User: The target is the GTP pyrophosphokinase YwaC from Lachnospiraceae, possibly just one domain of it: MNEQLLKMNGLSVKILDMLSFESHLGMGYEFTTENIQTYLNDVAGVRIVCAFIYDIYMISDLITQQDDIKVIEIKDYIKNPKSNGYRSYHMIVEIPVFFAKGKTPMRVELQIRTNGMDFWATLEHQLRYKKGIEEMPGYDEISEEILHSARAIIEADNEMQRIKDKIGMFHEI

The starting design is a 67-residue minibinder: MDFDPDDLGSYFRISFFGPGGDPDDPDDAVATIYYDPKKGTAYVERFDDDPDSFFLALLIFLRIFMR

Computed backbone of the complex, before any changes:
Amino acid sequence: MNEQLLKMNGLSVKILDMLSFESHLGMGYEFTTENIQTYLNDVAGVRIVCAFIYDIYMISDLITQQDDIKVIEIKDYIKNPKSNGYRSYHMIVEIPVFFAKGKTPMRVELQIRTNGMDFWATLEHQLRYKKGIEEMPGYDEISEEILHSARAIIEADNEMQRIKDKIGMFHEI
Amino acid sequence: MDFDPDDLGSYFRISFFGPGGDPDDPDDAVATIYYDPKKGTAYVERFDDDPDSFFLALLIFLRIFMR
Repeated sequence: MNEQLLKMNGLSVKILDMLSFESHLGMGYEFTTENIQTYLNDVAGVRIVCAFIYDIYMISDLITQQDDIKVIEIKDYIKNPKSNGYRSYHMIVEIPVFFAKGKTPMRVELQIRTNGMDFWATLEHQLRYKKGIEEMPGYDEISEEILHSARAIIEADNEMQRIKDKIGMFHEI
Repeated sequence: MDFDPDDLGSYFRISFFGPGGDPDDPDDAVATIYYDPKKGTAYVERFDDDPDSFFLALLIFLRIFMR
């Protein structure tokens, strides 16, 4: 596995899986402003999965504090979950991306979740849309069980957050 | 204003999706970056043969998480 180091604002970031990127660059591929503009239209969404609930709001604060990122819309489905129990934190933002010829704004939808929220959303998606579950007899009872599972997951997330907070307070004393 | 990586927890998974992709379907991601702010490491997974998706994902990642 190849390892690459990126240095940005005094931080080092190791890139551990660059094989296909290096192979493509070896073929003489060239990025132009026009090529990059085309690919900017190819990324419309970003999903960020965090360990703890408060990490979600810290990331939202990090993004909002940056002077050159424009926040277009926020939907907090953690506080106001969808009717099926879906919980996530959605942001639509405009991010400046810097190229050799200048700064280009890019509109991106961010979905920020815990591992538990992502686990639930992924499984509910597979059960609901790929399996035709809504056509079954007894779907109303299944729908209630799916909603109950969402509540179980958020309760586990809240408990783990409380445990993290207790451990953090102990070490600061 | 400094951002302390220890305040973010220990691990992030950042998945990138094209305009036709469903963010709720993990199989639709064009790239995933696993970022550990405490170690300062990023691991990249699920790049296809399209290096432009990786380059763009890296630019977005750096802009969001690096100052």

Where does it sit?

Expert: All structures and binding outcomes here are computed, not measured. The binder's first strand pairs with the target strand running from Ala44 to Val49. The following binder loop reaches toward target Gln111 and His125, while the binder's helix covers a largely hydrophobic surface including target Phe31, Tyr39, Ile95 and Met106.

User: How would F3L change the binder's engagement with the target?

Expert: Predicted engagement is about unchanged. In a binder loop, Phe3 has no stable partner, whereas leucine meets target Leu62. Elsewhere, binder Leu58 leaves target Leu6. The starting design stays.

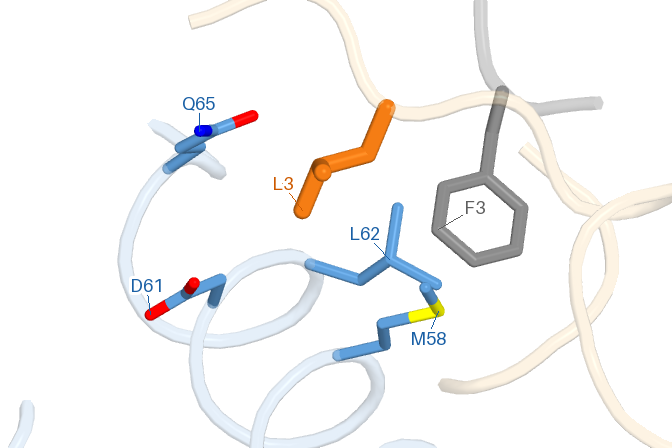
F3L, with the old side chain gray, the new one orange, and target residues including Met58 and Leu62 blue. Each close-up shows one of several predicted models, with close polar atoms joined by dashes; the text counts only contacts that most of the models share.

User: Are R13K, F54L and R63S together favourable or unfavourable?

Expert: Neither; the variant is predicted to be neutral and is set aside. On the binder's strand, Lys13 keeps the backbone pairing with target Val49 but loses arginine's salt bridge to Asp118. In its helix, Leu54 gives up a faint contact with target Ile15, and Ser63 trades arginine's contacts, including a salt bridge to target Asp68, for a hydrogen bond to target Pro96's backbone.

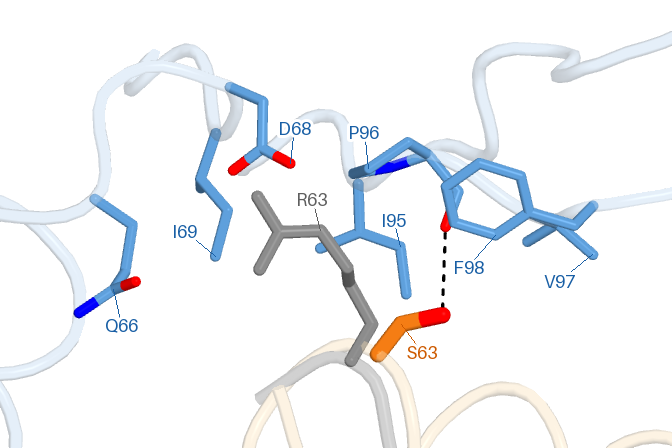
R63S beside target Gln66, Asp68 and Pro96.

User: Could you say whether L62E is a favourable change?

Expert: Yes, it is predicted to be, and this becomes the best design so far. The binder's helical Leu62 has no lasting contact, and glutamate only grazes target Met8. The pose shifts, adding hydrogen bonds from binder Ser15 to target Arg47 and binder Asp50 to target Tyr39 while breaking others, so the benefit may be indirect.

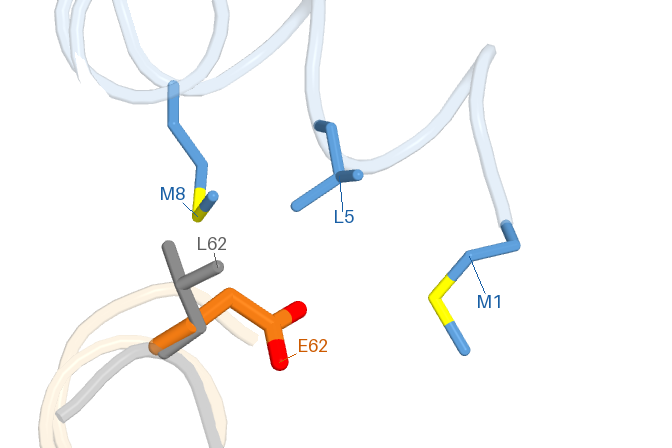
L62E near target Met1, Leu5 and Met8.

User: Does the L56V variant gain or lose affinity?

Expert: Neither; predicted affinity is conserved, and Leu56 stays in the binder's helix. Both side chains rest against target Tyr39 and Met106, with valine also reaching Val43, so either seems to suit this hydrophobic patch.

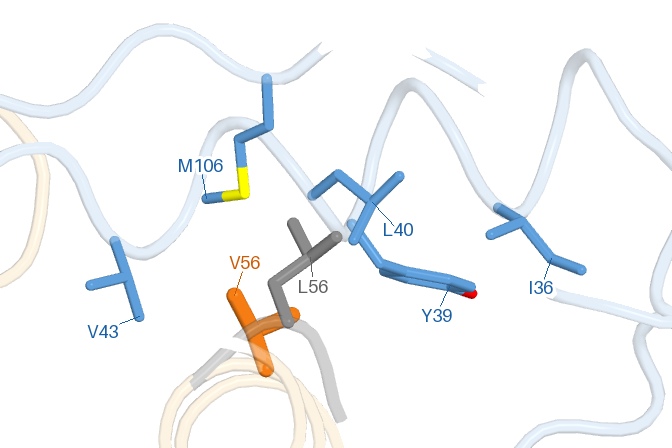
L56V among target Tyr39, Val43 and Met106.

User: How would R63S alone change engagement?

Expert: It strengthens predicted engagement and is carried forward. Serine sheds arginine's salt bridge to target Asp68 and its packing against Ile95 and Phe98, but keeps a hydrogen bond to the backbone of target Pro96. The pose shifts and binder Arg67 meets target Ile69. A smaller residue may let the helix settle, though the neutral earlier combination suggests that context matters.

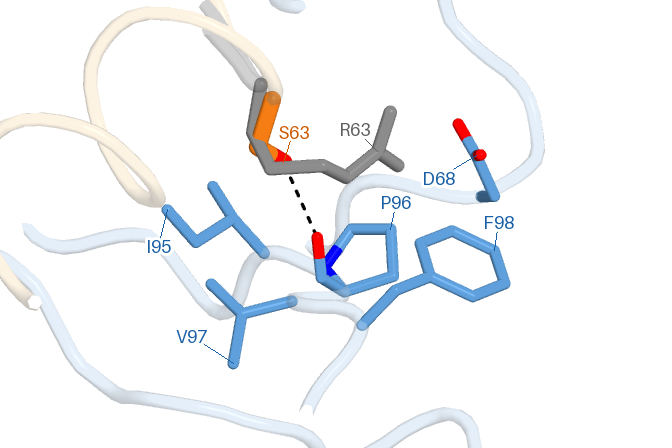
R63S with target Asp68, Ile95, Pro96 and Phe98.

User: Is S53A favourable or unfavourable?

Expert: It looks neutral in the prediction, so Ser53 remains in the binder's helix. Alanine cannot make serine's hydrogen bond to target Tyr39 and merely brushes the ring, suggesting that bond is dispensable.

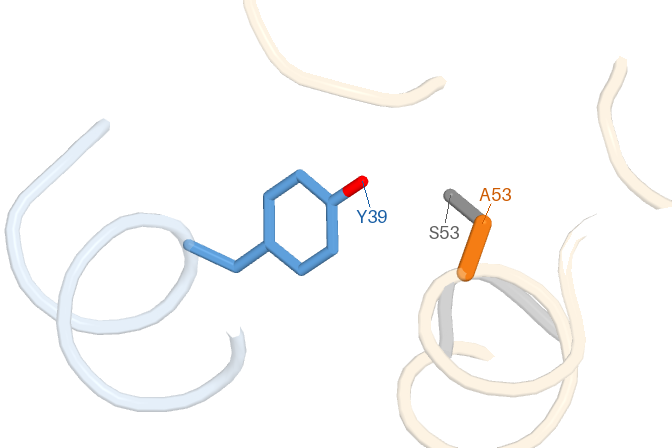
S53A next to target Tyr39.

User: Would I14D be a favourable change?

Expert: No, predicted binding is far worse, and it is rejected. On the binder's pairing strand, Ile14 lies against target Ile48, while aspartate only skims Val46, Arg47 and Ile48. The pose shifts, and binder Phe12 loses target Ile59. Placing a charge against this hydrophobic surface is probably costly.

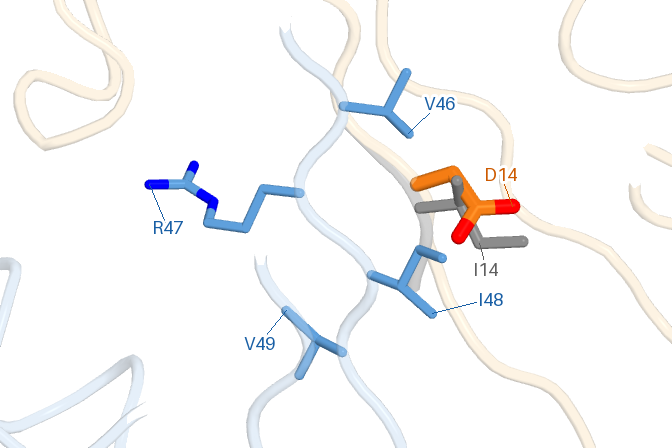
I14D opposite target Val46 through Val49.

User: Does a variant with F12L, S15Q and P23L gain or lose affinity?

Expert: It gains predicted affinity and becomes the best design so far. On the binder's strand, Leu12 retains phenylalanine's contacts with target Cys50 and Ile59, and Gln15 keeps the backbone pairing with target Arg47 without serine's extra hydrogen bond. In its loop, Leu23 adds target Gly45 to proline's partners, Gln111 and Arg47. Binder Gly20 also pairs with target Val43 as the pose shifts. No single substitution can be credited.

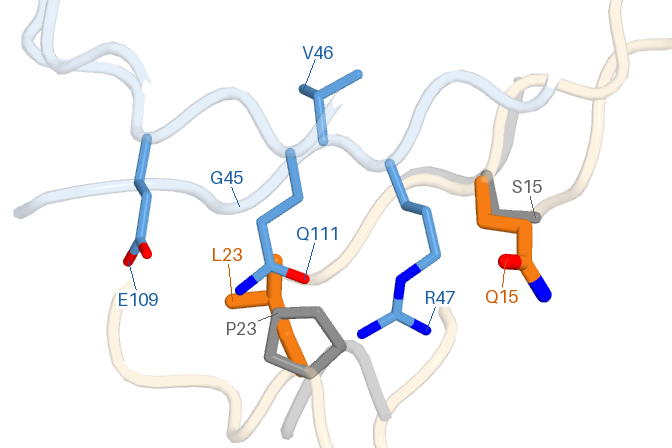
P23L and S15Q with target Gly45, Arg47 and Gln111.

User: What would K39T do to engagement?

Expert: It leaves modelled engagement about the same and is not kept. Neither lysine nor threonine in this binder loop holds a contact with the target.

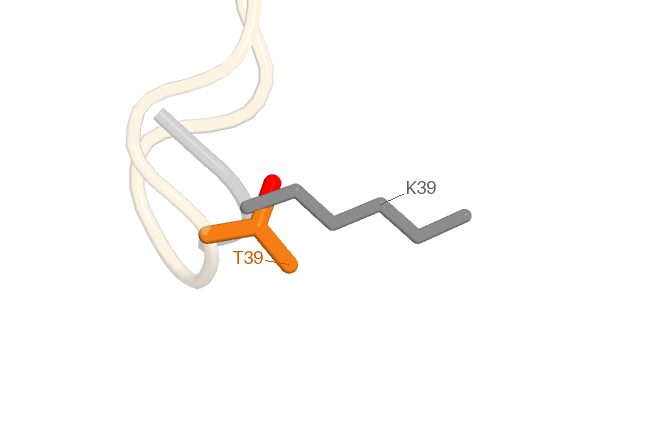
K39T, with no target residue close enough to draw.

User: State whether A42W is favourable or unfavourable.

Expert: Neither, by prediction, so Ala42 stays on the binder's third strand. Its backbone bond to target Leu6 disappears with tryptophan, which finds no regular partner. New packing in the shifted pose, such as binder Phe3 against target Leu62, may compensate.

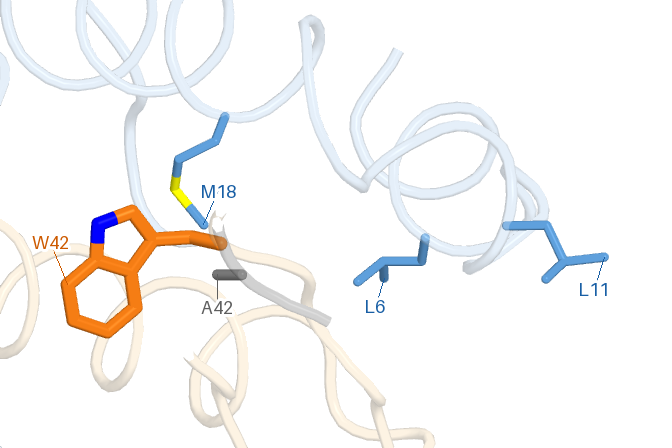
A42W near target Leu6, Leu11 and Met18.

User: Is L58Y a favourable change?

Expert: No, it is predicted to be unfavourable and is dropped. The binder's helical Leu58 lightly touches target Ile15 and Leu19, whereas tyrosine presses against Met8 and Ile15. That added packing does not explain the loss.

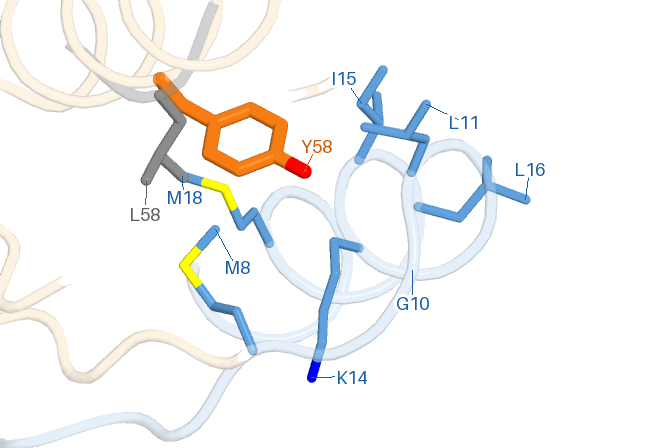
L58Y among target Met8, Ile15 and Met18.

User: Does L23N gain or lose affinity?

Expert: It loses predicted affinity, so binder Leu23 stays. Asparagine preserves the backbone hydrogen bond to target Arg47 but not leucine's packing against Gly45 and Gln111, and binder Gly20 unpairs from target Val43. A nonpolar side chain may help seat this loop.

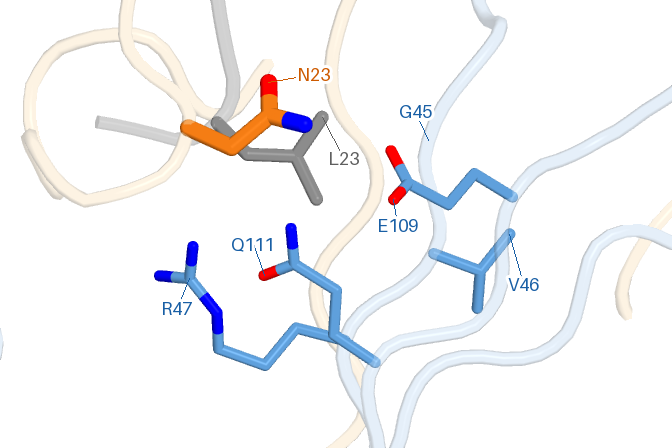
L23N beside target Gly45, Arg47 and Gln111.

User: How would G20N, L23Y and I60M together change engagement?

Expert: They weaken predicted engagement and are discarded. In the binder's loop, Asn20 loses glycine's backbone bond to target Val43, while Tyr23 adds target Glu109 to leucine's contacts. In its helix, Met60 keeps isoleucine's partners, target Ile95 and Met106, and adds Ala44. The loop may need glycine's flexibility, but this variant cannot isolate the cause.

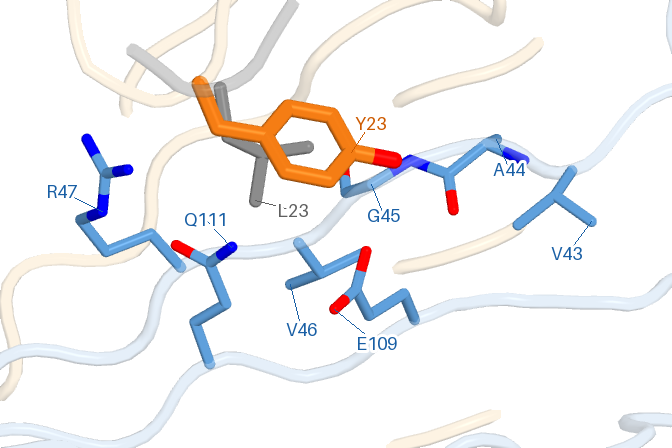
L23Y with target Gly45, Glu109 and Gln111.

User: Is D24S favourable or unfavourable?

Expert: Favourable in the prediction, making this the best design so far. The binder's loop residue Asp24 leans on target His125, whereas Ser24 hydrogen-bonds to it through the backbone. Farther away, binder Asp52 gains hydrogen bonds to target Tyr29 and binder Phe55 meets target Leu25, so the benefit may be spread across the interface.

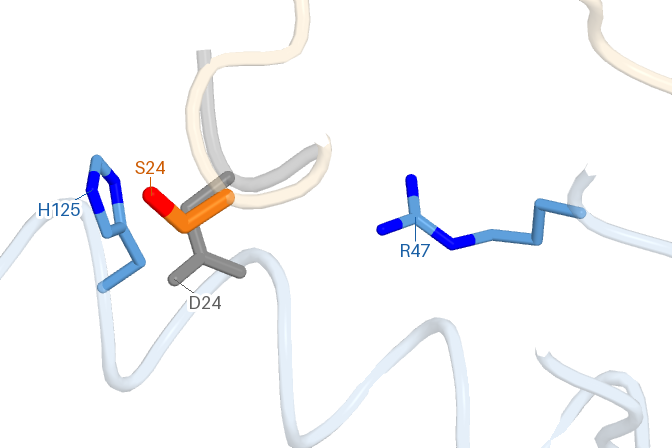
D24S near target Arg47 and His125.

User: Could you say whether F47D helps binding?

Expert: No, computed binding worsens, and binder Phe47 stays. Neither residue at this loop position touches the target consistently, so direct contacts offer no explanation. Elsewhere, binder Arg13 loses a hydrogen bond to target Asn115.

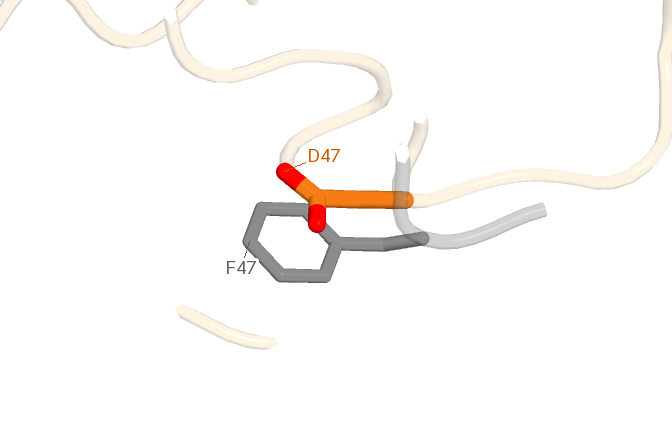
F47D, with no target residue within drawing range.

User: Does P26D gain or lose affinity against the best design so far?

Expert: It loses predicted affinity and is not adopted. Binder Pro26 only grazes target His125, while aspartate forms a salt bridge with target Arg47. However, hydrogen bonds to target Asn115 and Tyr29 disappear elsewhere. Proline's rigidity may be worth more to this loop than the charge pair.

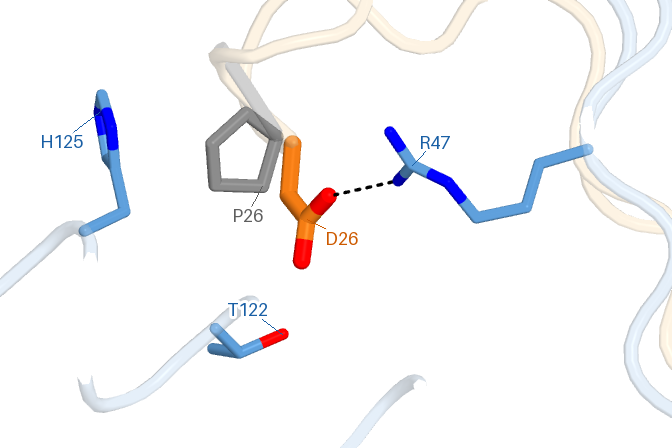
P26D with target Arg47, Thr122 and His125.

User: Which design is best overall?

Expert: The one carrying F12L, S15Q, P23L, D24S, L62E and R63S. It has a confidently modelled interface and is predicted to bind far better than the start.

Its sequence is: MDFDPDDLGSYLRIQFFGPGGDLSDPDDAVATIYYDPKKGTAYVERFDDDPDSFFLALLIFESIFMR

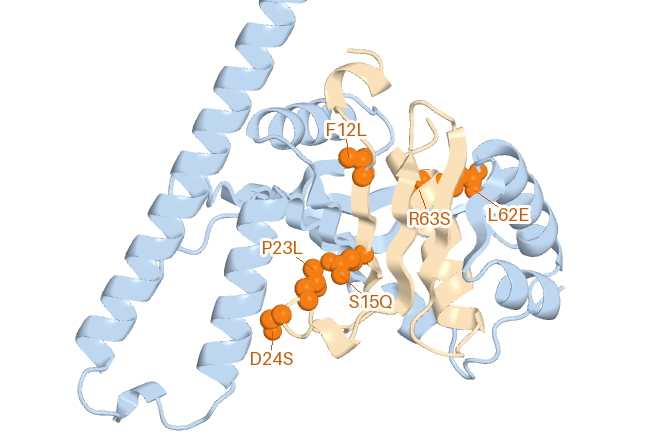
The final complex, with the target pale blue, the binder pale orange and the substituted side chains as orange spheres.

User: What does this target want from a binder?

Expert: The predictions favour a strand whose backbone pairs with target Val49, Arg47 and Gly45, here through binder Arg13, Gln15 and Phe17, with hydrophobic residues at binder positions 12 and 14. The following loop does best with Gly20, a nonpolar Leu23, a small uncharged Ser24 and Pro26.

Along the binder's helix, they favour hydrophobic side chains: Phe55, Leu56, Ile60 and Ile64 cover target Phe31, Tyr39, Met106 and Ile95. Glutamate is preferred to leucine at binder position 62, although it ends up near the like charge of target Glu22, and alongside it serine is preferred to arginine at 63.

They disfavour aspartate at binder position 14 above all, and also aspartate at 26 or 47, asparagine at 23 and tyrosine at 58. An added salt bridge or extra packing does not by itself improve predicted binding.